# Reading the interface between a minibinder and a cyanobacterial protein

The target, an ADP-ribosylglycohydrolase family protein from Cyanophyceae: MRILPLVYNYKNVEFPELIQQVHDCSCITHGHLRSQMACGIYISIAICLLQGLEVKKAYLQGIENIQQIYSQEKYAGEISRFRKVLGGEIETLPVTRIHAGGYVLDTLEASLWCLLTTNSFAEAVLKAVNLGEDTDTTGAVTGGLAGIYYGIENLPKEWIEVIARKDDIVNLANRLQTAIW

The starting design, a 63-residue minibinder: SAIYAILSGIAAALLKDNQGNPEHVELIASFMEELDENADNDDEETEEALTDKLAEIMDIVSS

In silico complex, binder last:
């Protein structure tokens, strides 16, 4: 989540420099190359969503763009771990292959899967929070991508009003984790 | 808890709409950092405080 605001610099800096800023920001909280690469993939896709590409096209273009950087020898030891994402067909996987256990790669996979297999912000968030295990992290990451993609106009008005009126947000959250939309 | 998903989505959508205002961007980005720092905290008081802060941010950026 803390890296997502960096996406809005894409017009001001070259793509490799932006990805380096993402890696530096991730390194403050997660020092491993694998975590940095997951953040880079996430941001590359988020840039394409922000540019207005349809969600599947944004996914495909984002993974294509980032591979220009991650094909370098520095990343060769880790790149194969990302094959579910980088294969360009993550949305075709059954839910039994999708995990929300808090591992950074699982979170990346689950967030993309939820976004790509749904047709609204509410559906994406509902799917993410009902994967089980570490739903707070997966939900937040999915919410960030979906918020960029759908925009404020396409978020559920009830959810906006609950926040704006300081109504019972805990009740809303509980209904989402137990309901089928 | 679905609260962090809701807050994150609204914050990201606000950031999209406010990218032309550096003060608004900083305010929203700082909030998103706070969400990340508390993402595994299921304390109801913390969740309510974050919700109240987002509501305040929404008032500020829409004025």
């Amino acid at each position: 989540m803390r890296i997502l605001p960096l996406v809005y610099n894409y017009k001001n800096v070259e793509f490799p420099e932006l990805i380096q800023q993402v890696h530096d920001c991730s390194c403050i909280t997660h020092g491993h190359l694998r975590s940095q690469m997951a953040c880079g993939i996430y941001i590359s896709i988020a840039i394409c969503l922000l540019q207005g590409l349809e969600v599947k096209k944004a996914y495909l273009q984002g993974i294509e763009n980032i591979q220009q950087i991650y094909s370098q020898e520095k990343y060769a030891g880790e790149i194969s771990r990302f094959r579910k994402v980088l294969g360009g067909e993550i949305e075709t996987l059954p839910v039994t292959r999708i995990h929300a256990g808090g591992y950074v790669l699982d979170t990346l996979e689950a967030s993309l899967w939820c976004l790509l297999t749904t047709n609204s912000f509410a559906e994406a968030v509902l799917k993410a929070v009902n994967l089980g295990e570490d739903t707070d992290t997966t939900g937040a990451v999915t919410g960030g991508l979906a918020g960029i993609y759908y925009g404020i106009e396409n978020l559920p008005k009830e959810w906006i009003e609950v926040i704006a009126r300081k109504d019972d947000i805990v009740n809303l959250a509980n209904r989402l984790q137990t309901a089928i939309w | 808890s679905a609260i962090y998903a809701i807050l994150s989505g609204i914050a990201a959508a606000l950031l999209k709409d406010n990218q032309g205002n550096p003060e608004h961007v900083e305010l929203i980005a700082s909030f998103m950092e706070e969400l990340d720092e508390n993402a595994d905290n299921d304390d109801e008081e913390t969740e309510e405080a974050l919700t109240d802060k987002l509501a305040e941010i929404m008032d500020i950026v829409s004025s």

The site is mostly helical. Binder helix 1 lies along target G139, A140, G143, G144 and G147, flanked by hydrophobic residues such as V125, L155 and W159. Helix 2 meets the target's N-terminal residues, and helix 3 sits against target I163 and I169. All structures and effects here are computed, and none has been confirmed by experiment.

Substitutions always name binder residues. Each variant is made from, and compared with, the working design, meaning the best one so far.

## Helix 1 and its neighbors

Is this binder improved by S1N/G9T? It appears not; predicted binding is far worse. Binder N1 keeps the backbone hydrogen bond to target D136. Binder G9 only grazes the surface around target F121 and G143, whereas threonine presses against both. A branched side chain may crowd this close approach, although the two substitutions are not separated.

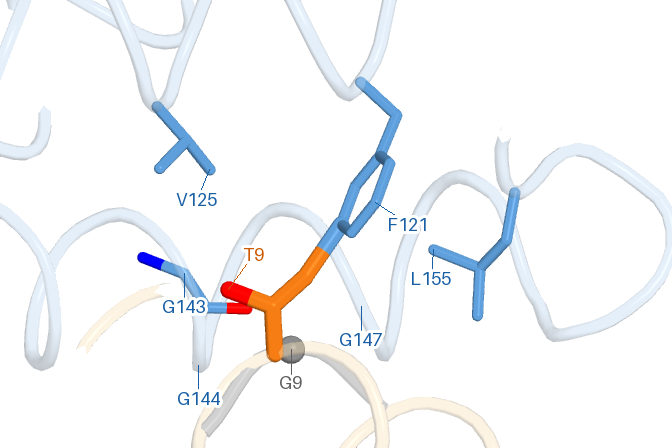
G9T, with the old residue in gray, the new one in orange and target residues, including F121, G143 and G144, in blue. Here and below, any dashes link polar atoms that lie close in one sampled model; the discussion ignores those that don't recur across predictions.

Is the I6V variant likely to gain or lose affinity? Likely neither; predicted affinity holds, and I6 stays. Valine keeps the contact with target W159 but no longer reaches L172 or L176, suggesting that a slightly smaller hydrophobic residue suffices.

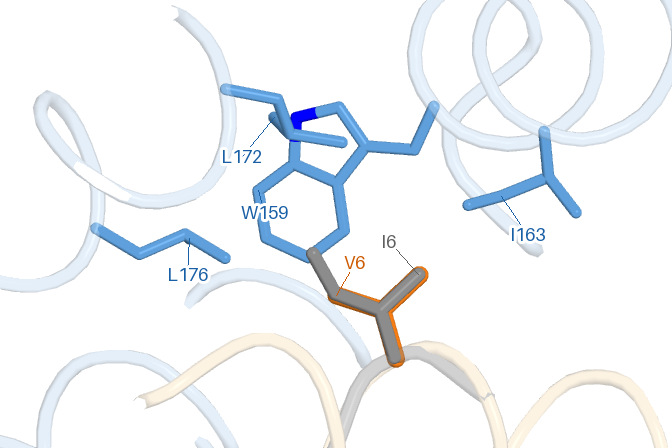
I6V beside target W159, L172 and L176.

Is A5E/L14V tolerated without loss of affinity? No, modelled affinity falls sharply. Binder A5 rests against target V125 and G139. Glutamate also reaches V129, probably at the cost of burying a charge among nonpolar groups. Binder V14 loosens its hold on target I152, so either substitution could contribute.

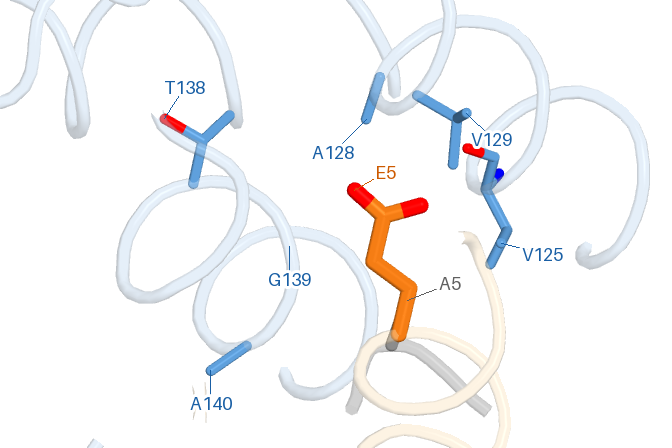
A5E near target V125, V129 and G139.

Does A2L/T51Y improve the binder? It appears not; predicted binding worsens. Binder L2 adds target L126 and V129 but gives up Q177, while binder Y51, on helix 3, trades target I163 for K166. Binder I6 also loses target L172 and L176, so the added bulk at either position may shift the helices.

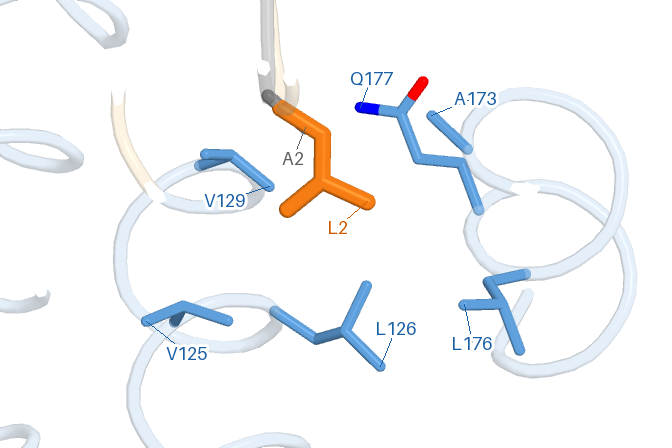
A2L among target L126, V129, A173 and L176.

## Helix 2 and the following loop

Is A39I likely to gain or lose affinity? It is predicted to gain, and becomes the working design. Alanine in this loop scarcely reaches target D136, but isoleucine lies against both D136 and T137. Binder S1 and S8 also gain hydrogen bonds to the target, suggesting that the larger side chain fills a gap and helps seat helix 1.

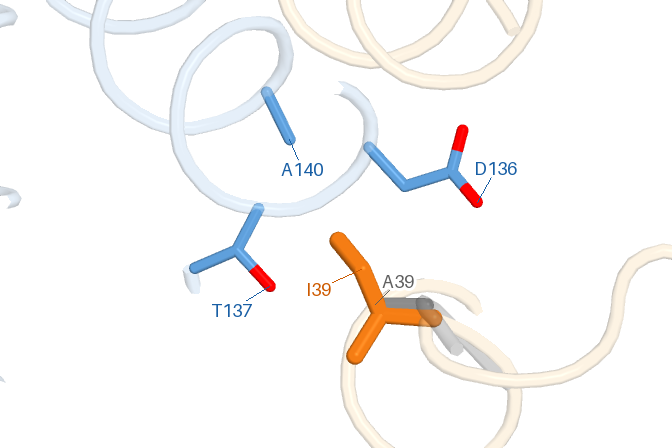
A39I beside target D136, T137 and A140.

Is D36Q/E44I tolerated? Yes, with predicted affinity about the same, though the pair is not kept. Binder Q36 loses the salt bridge to target R2 but still touches it and hydrogen bonds to the backbone of M1, which may compensate. On helix 3, binder E44 only brushes target V170, so little is lost when isoleucine makes no lasting contact.

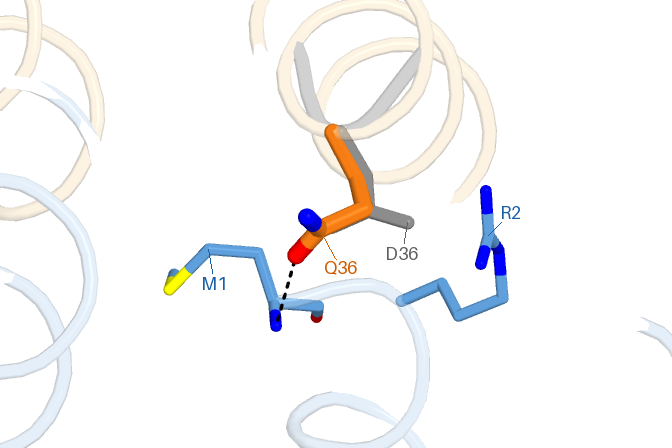
D36Q beside target M1 and R2.

## Along helix 1

Is the binder improved by G9M? It appears not; computed binding is much worse. Methionine meets target F121, V125, G143, L155 and W159, where glycine makes little contact. Yet binder A5 loses target V125, and binder S8 loses its hydrogen bond to target A140. As with threonine, the side chain probably props apart helices that glycine lets lie close.

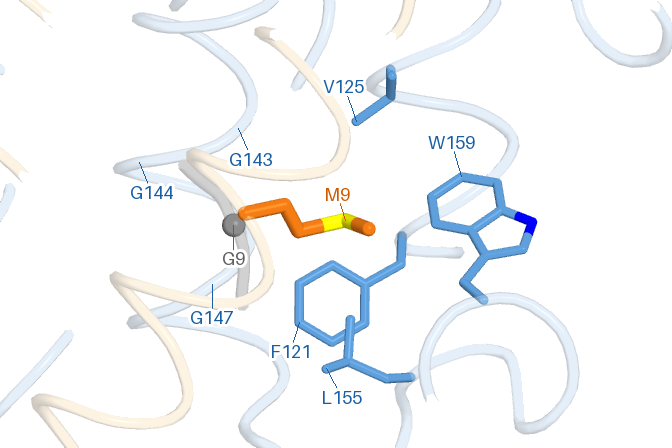
G9M among target F121, V125, G143, L155 and W159.

Is the K16I variant likely to gain or lose affinity? It is predicted to lose. Both residues touch target L50 and I148 at the end of helix 1, but the hydrogen bonds to target Y8 and the I148 backbone disappear. Lysine seems to suit this spot by offering both a nonpolar stem and a polar tip.

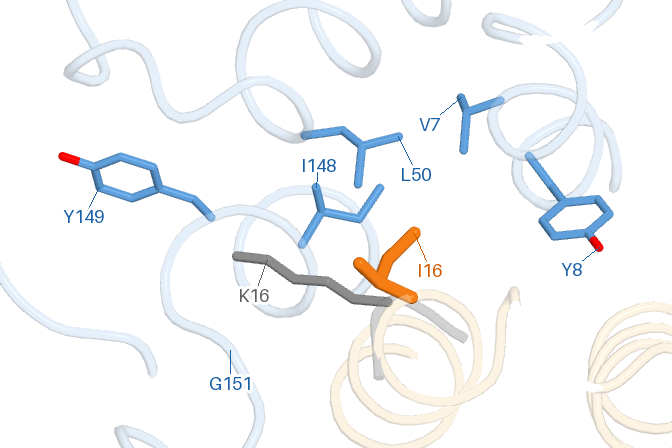
K16I near target Y8, L50 and I148.

Is I3F/E26R tolerated without loss of affinity? Yes, predicted affinity even improves, and both substitutions join the working design. Binder F3 extends the contact with target I169 to V170, while position 26 on helix 2 has no lasting contact before or after. Binder S1 exchanges its bonds to target T135 and D136 for one to N174. The ring's broader hydrophobic coverage is a plausible cause, but neither substitution is tested alone.

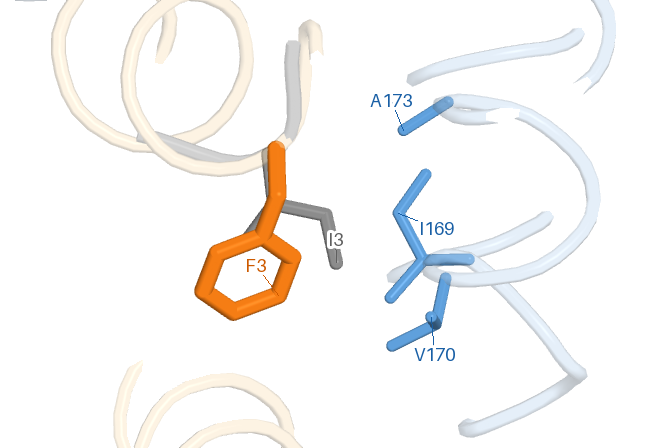
I3F beside target I169, V170 and A173.

Does A2P improve the binder? It appears not; predicted binding hardly changes, and A2 stays. Proline keeps target A173 and adds V129, while binder S1 loses its hydrogen bonds to target N174 and Q177. These changes may offset each other, and proline generally fits well at the start of a helix.

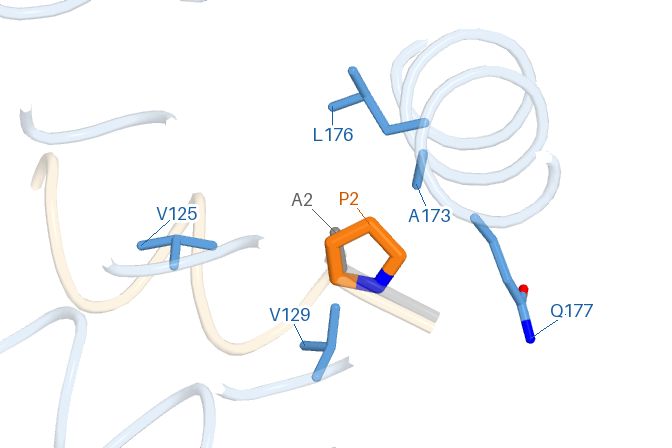
A2P near target V129, A173 and Q177.

Is L7H likely to gain or lose affinity? Likely neither; modelled affinity holds, and L7 stays. Leucine only skims target I163 and I169, and histidine settles against I169. This position appears peripheral enough to accept a more polar residue.

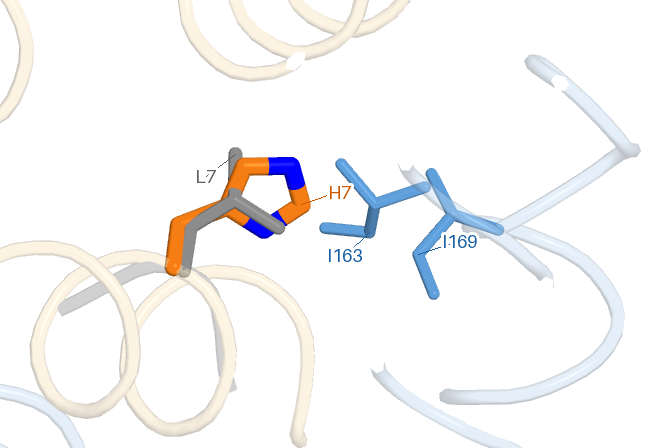
L7H beside target I163 and I169.

Is A5E tolerated on its own? No, much of the predicted affinity is lost. Glutamate again extends from target V125 and G139 to V129, and here it also approaches the negative charge of D136. Burial and repulsion probably both count against it. This substitution could explain the earlier A5E/L14V result without any help from L14V.

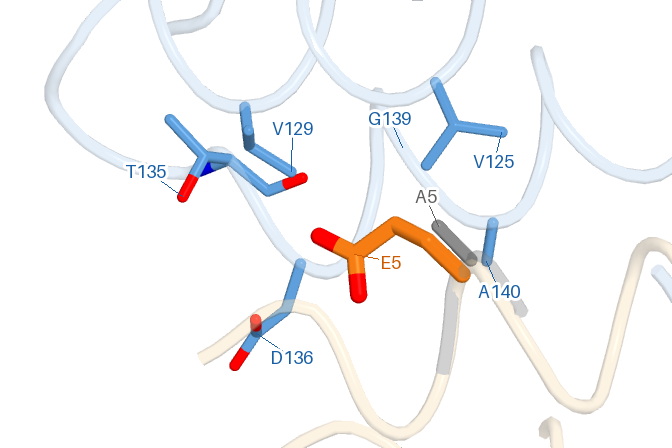
A5E among target V125, V129, D136 and G139.

## Helix 3 and the middle of helix 1

Is the binder improved by L54K? It appears not; predicted binding weakens. Leucine on helix 3 rests on target I163. Lysine keeps that contact and adds hydrogen bonds to the backbone of target I163 and R165, but binder S1 loses its bonds to target N174 and Q177, and binder F3 leaves target V170. The new bonds may not repay placing a charge on a hydrophobic patch.

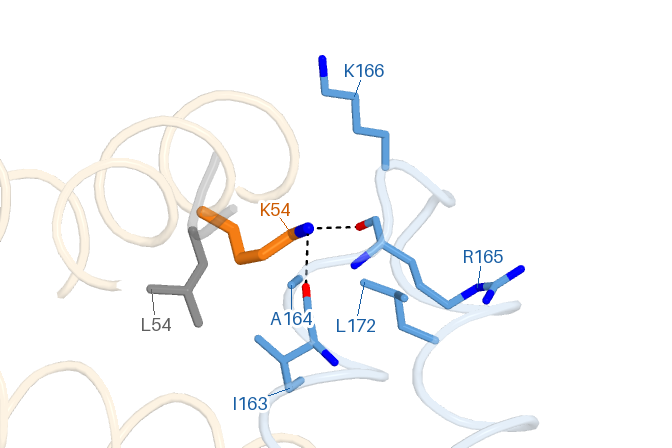
L54K near target I163, A164 and R165.

Is the A12P variant likely to gain or lose affinity? A loss is predicted. Alanine fits against target G144, G147 and I148, whereas proline leaves them for L4 and Y8. Proline lacks the backbone NH needed in mid-helix, so it probably distorts helix 1 here in a way that it does not at position 2.

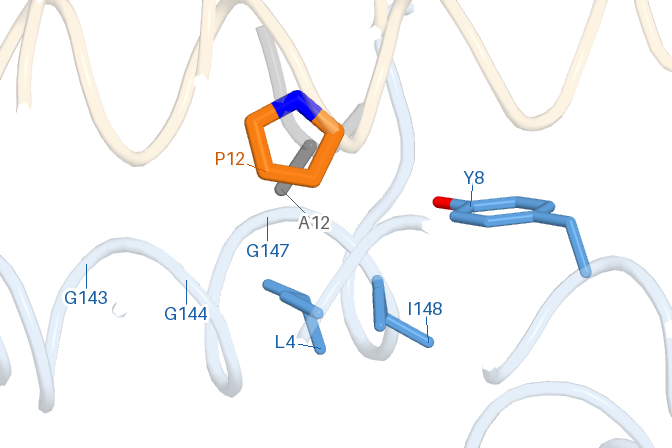
A12P with target L4, Y8, G144, G147 and I148.

## Around target D136 and the target's N-terminus

Is S1H/I39Y tolerated without loss of affinity? No, computed affinity drops steeply. Binder H1 keeps the hydrogen bonds to target N174 and Q177 and adds one to D136. Binder Y39, however, largely loses isoleucine's contact with target D136 and T137. The ring may be too large for that spot, though a cost from histidine cannot be excluded.

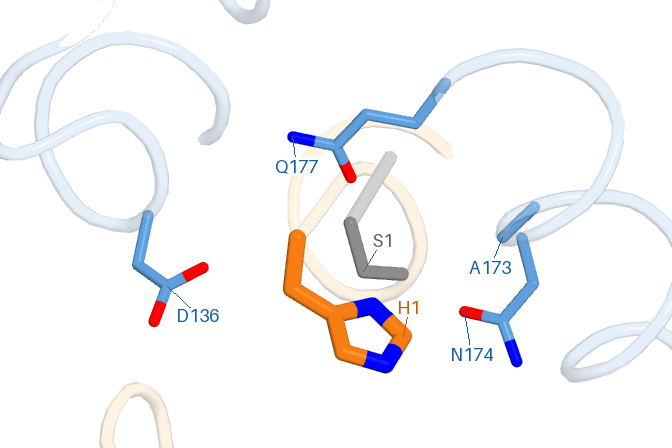
S1H near target D136, N174 and Q177.

Does A5Y/P22L improve the binder? It appears not; predicted binding is far weaker. Binder Y5 adds target A128, V129, T135 and D136 to alanine's contacts, and binder L22 on helix 2 closes on target Y8. Meanwhile binder S1 loses its hydrogen bonds and binder Y4 leaves target D136. Tyrosine probably displaces the start of helix 1, but the share due to P22L is unknown.

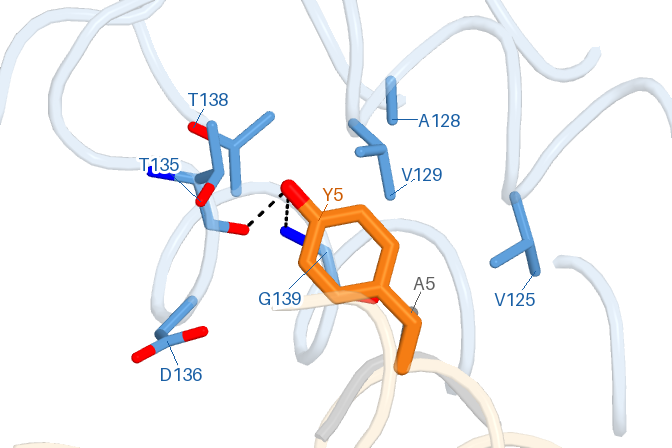
A5Y among target V125, A128, V129, T135 and D136.

Is D17E/E33L likely to gain or lose affinity? Likely neither; predicted affinity holds, and the working design is unchanged. Binder E17 eases away from target I152. On helix 2, binder L33 still touches target R2 but cannot form glutamate's salt bridge. That bridge seems dispensable, perhaps because binder D36 also pairs with target R2.

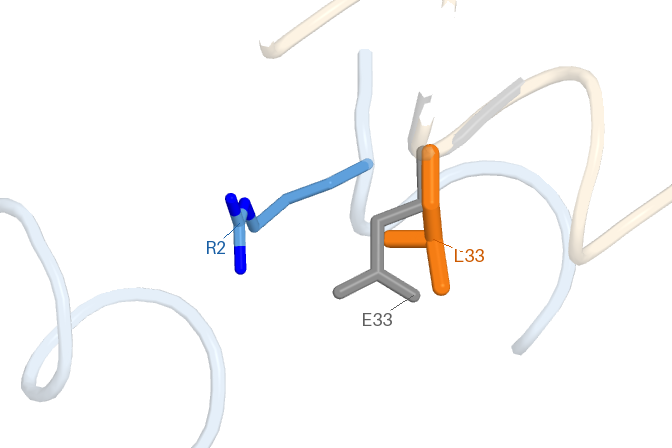
E33L beside target R2.

Is A5S/A55V tolerated? No, modelled affinity falls. Binder S5 hydrogen bonds to the backbone of target G139 and A140 but loses V125. On helix 3, binder V55 loses alanine's contacts with target I163 and K166. Either loss of nonpolar contact could be responsible.

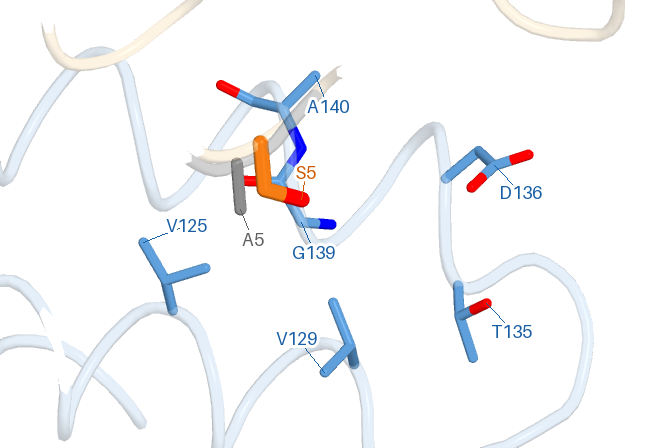
A5S near target V125, G139 and A140.

## The whole interface

The best design carries I3F/E26R/A39I. It is predicted to bind far better than the starting design, and its interface is modelled with confidence.

Its sequence: SAFYAILSGIAAALLKDNQGNPEHVRLIASFMEELDENIDNDDEETEEALTDKLAEIMDIVSS

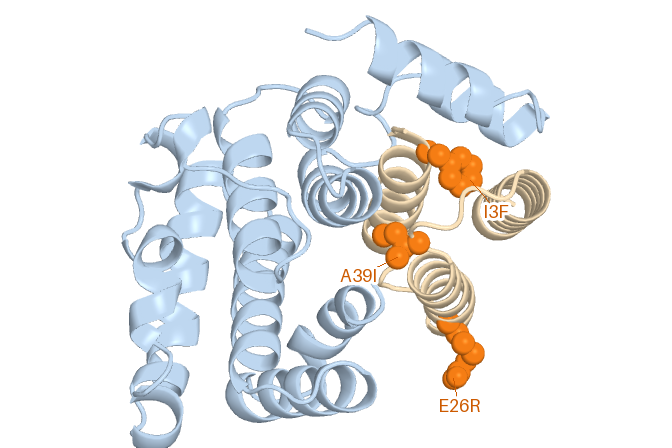
The final complex, with the target in pale blue, the binder in pale orange and the side chains changed by I3F/E26R/A39I as orange spheres.

The predictions favor a binder whose first helix lies close against the target's glycine-rich helix, using the small residues A5, G9 and A12. Around them, they favor hydrophobic side chains: isoleucine or valine at 6 against target W159, isoleucine at 39 against target D136 and T137, leucine at 54 against target I163, and probably phenylalanine at 3 (tested only with E26R) against target I169 and V170. At binder position 16 they prefer lysine, which can hydrogen bond to the target backbone.

Binder positions 2, 7, 17, 33, 36 and 44 each accept at least one substitution with little predicted effect. The changes to avoid are added bulk at 9, charge or bulk at 5, proline at 12, a purely nonpolar residue at 16, lysine at 54 and possibly a large ring at 39. Extra contacts appear to be of little use when they unseat helix 1.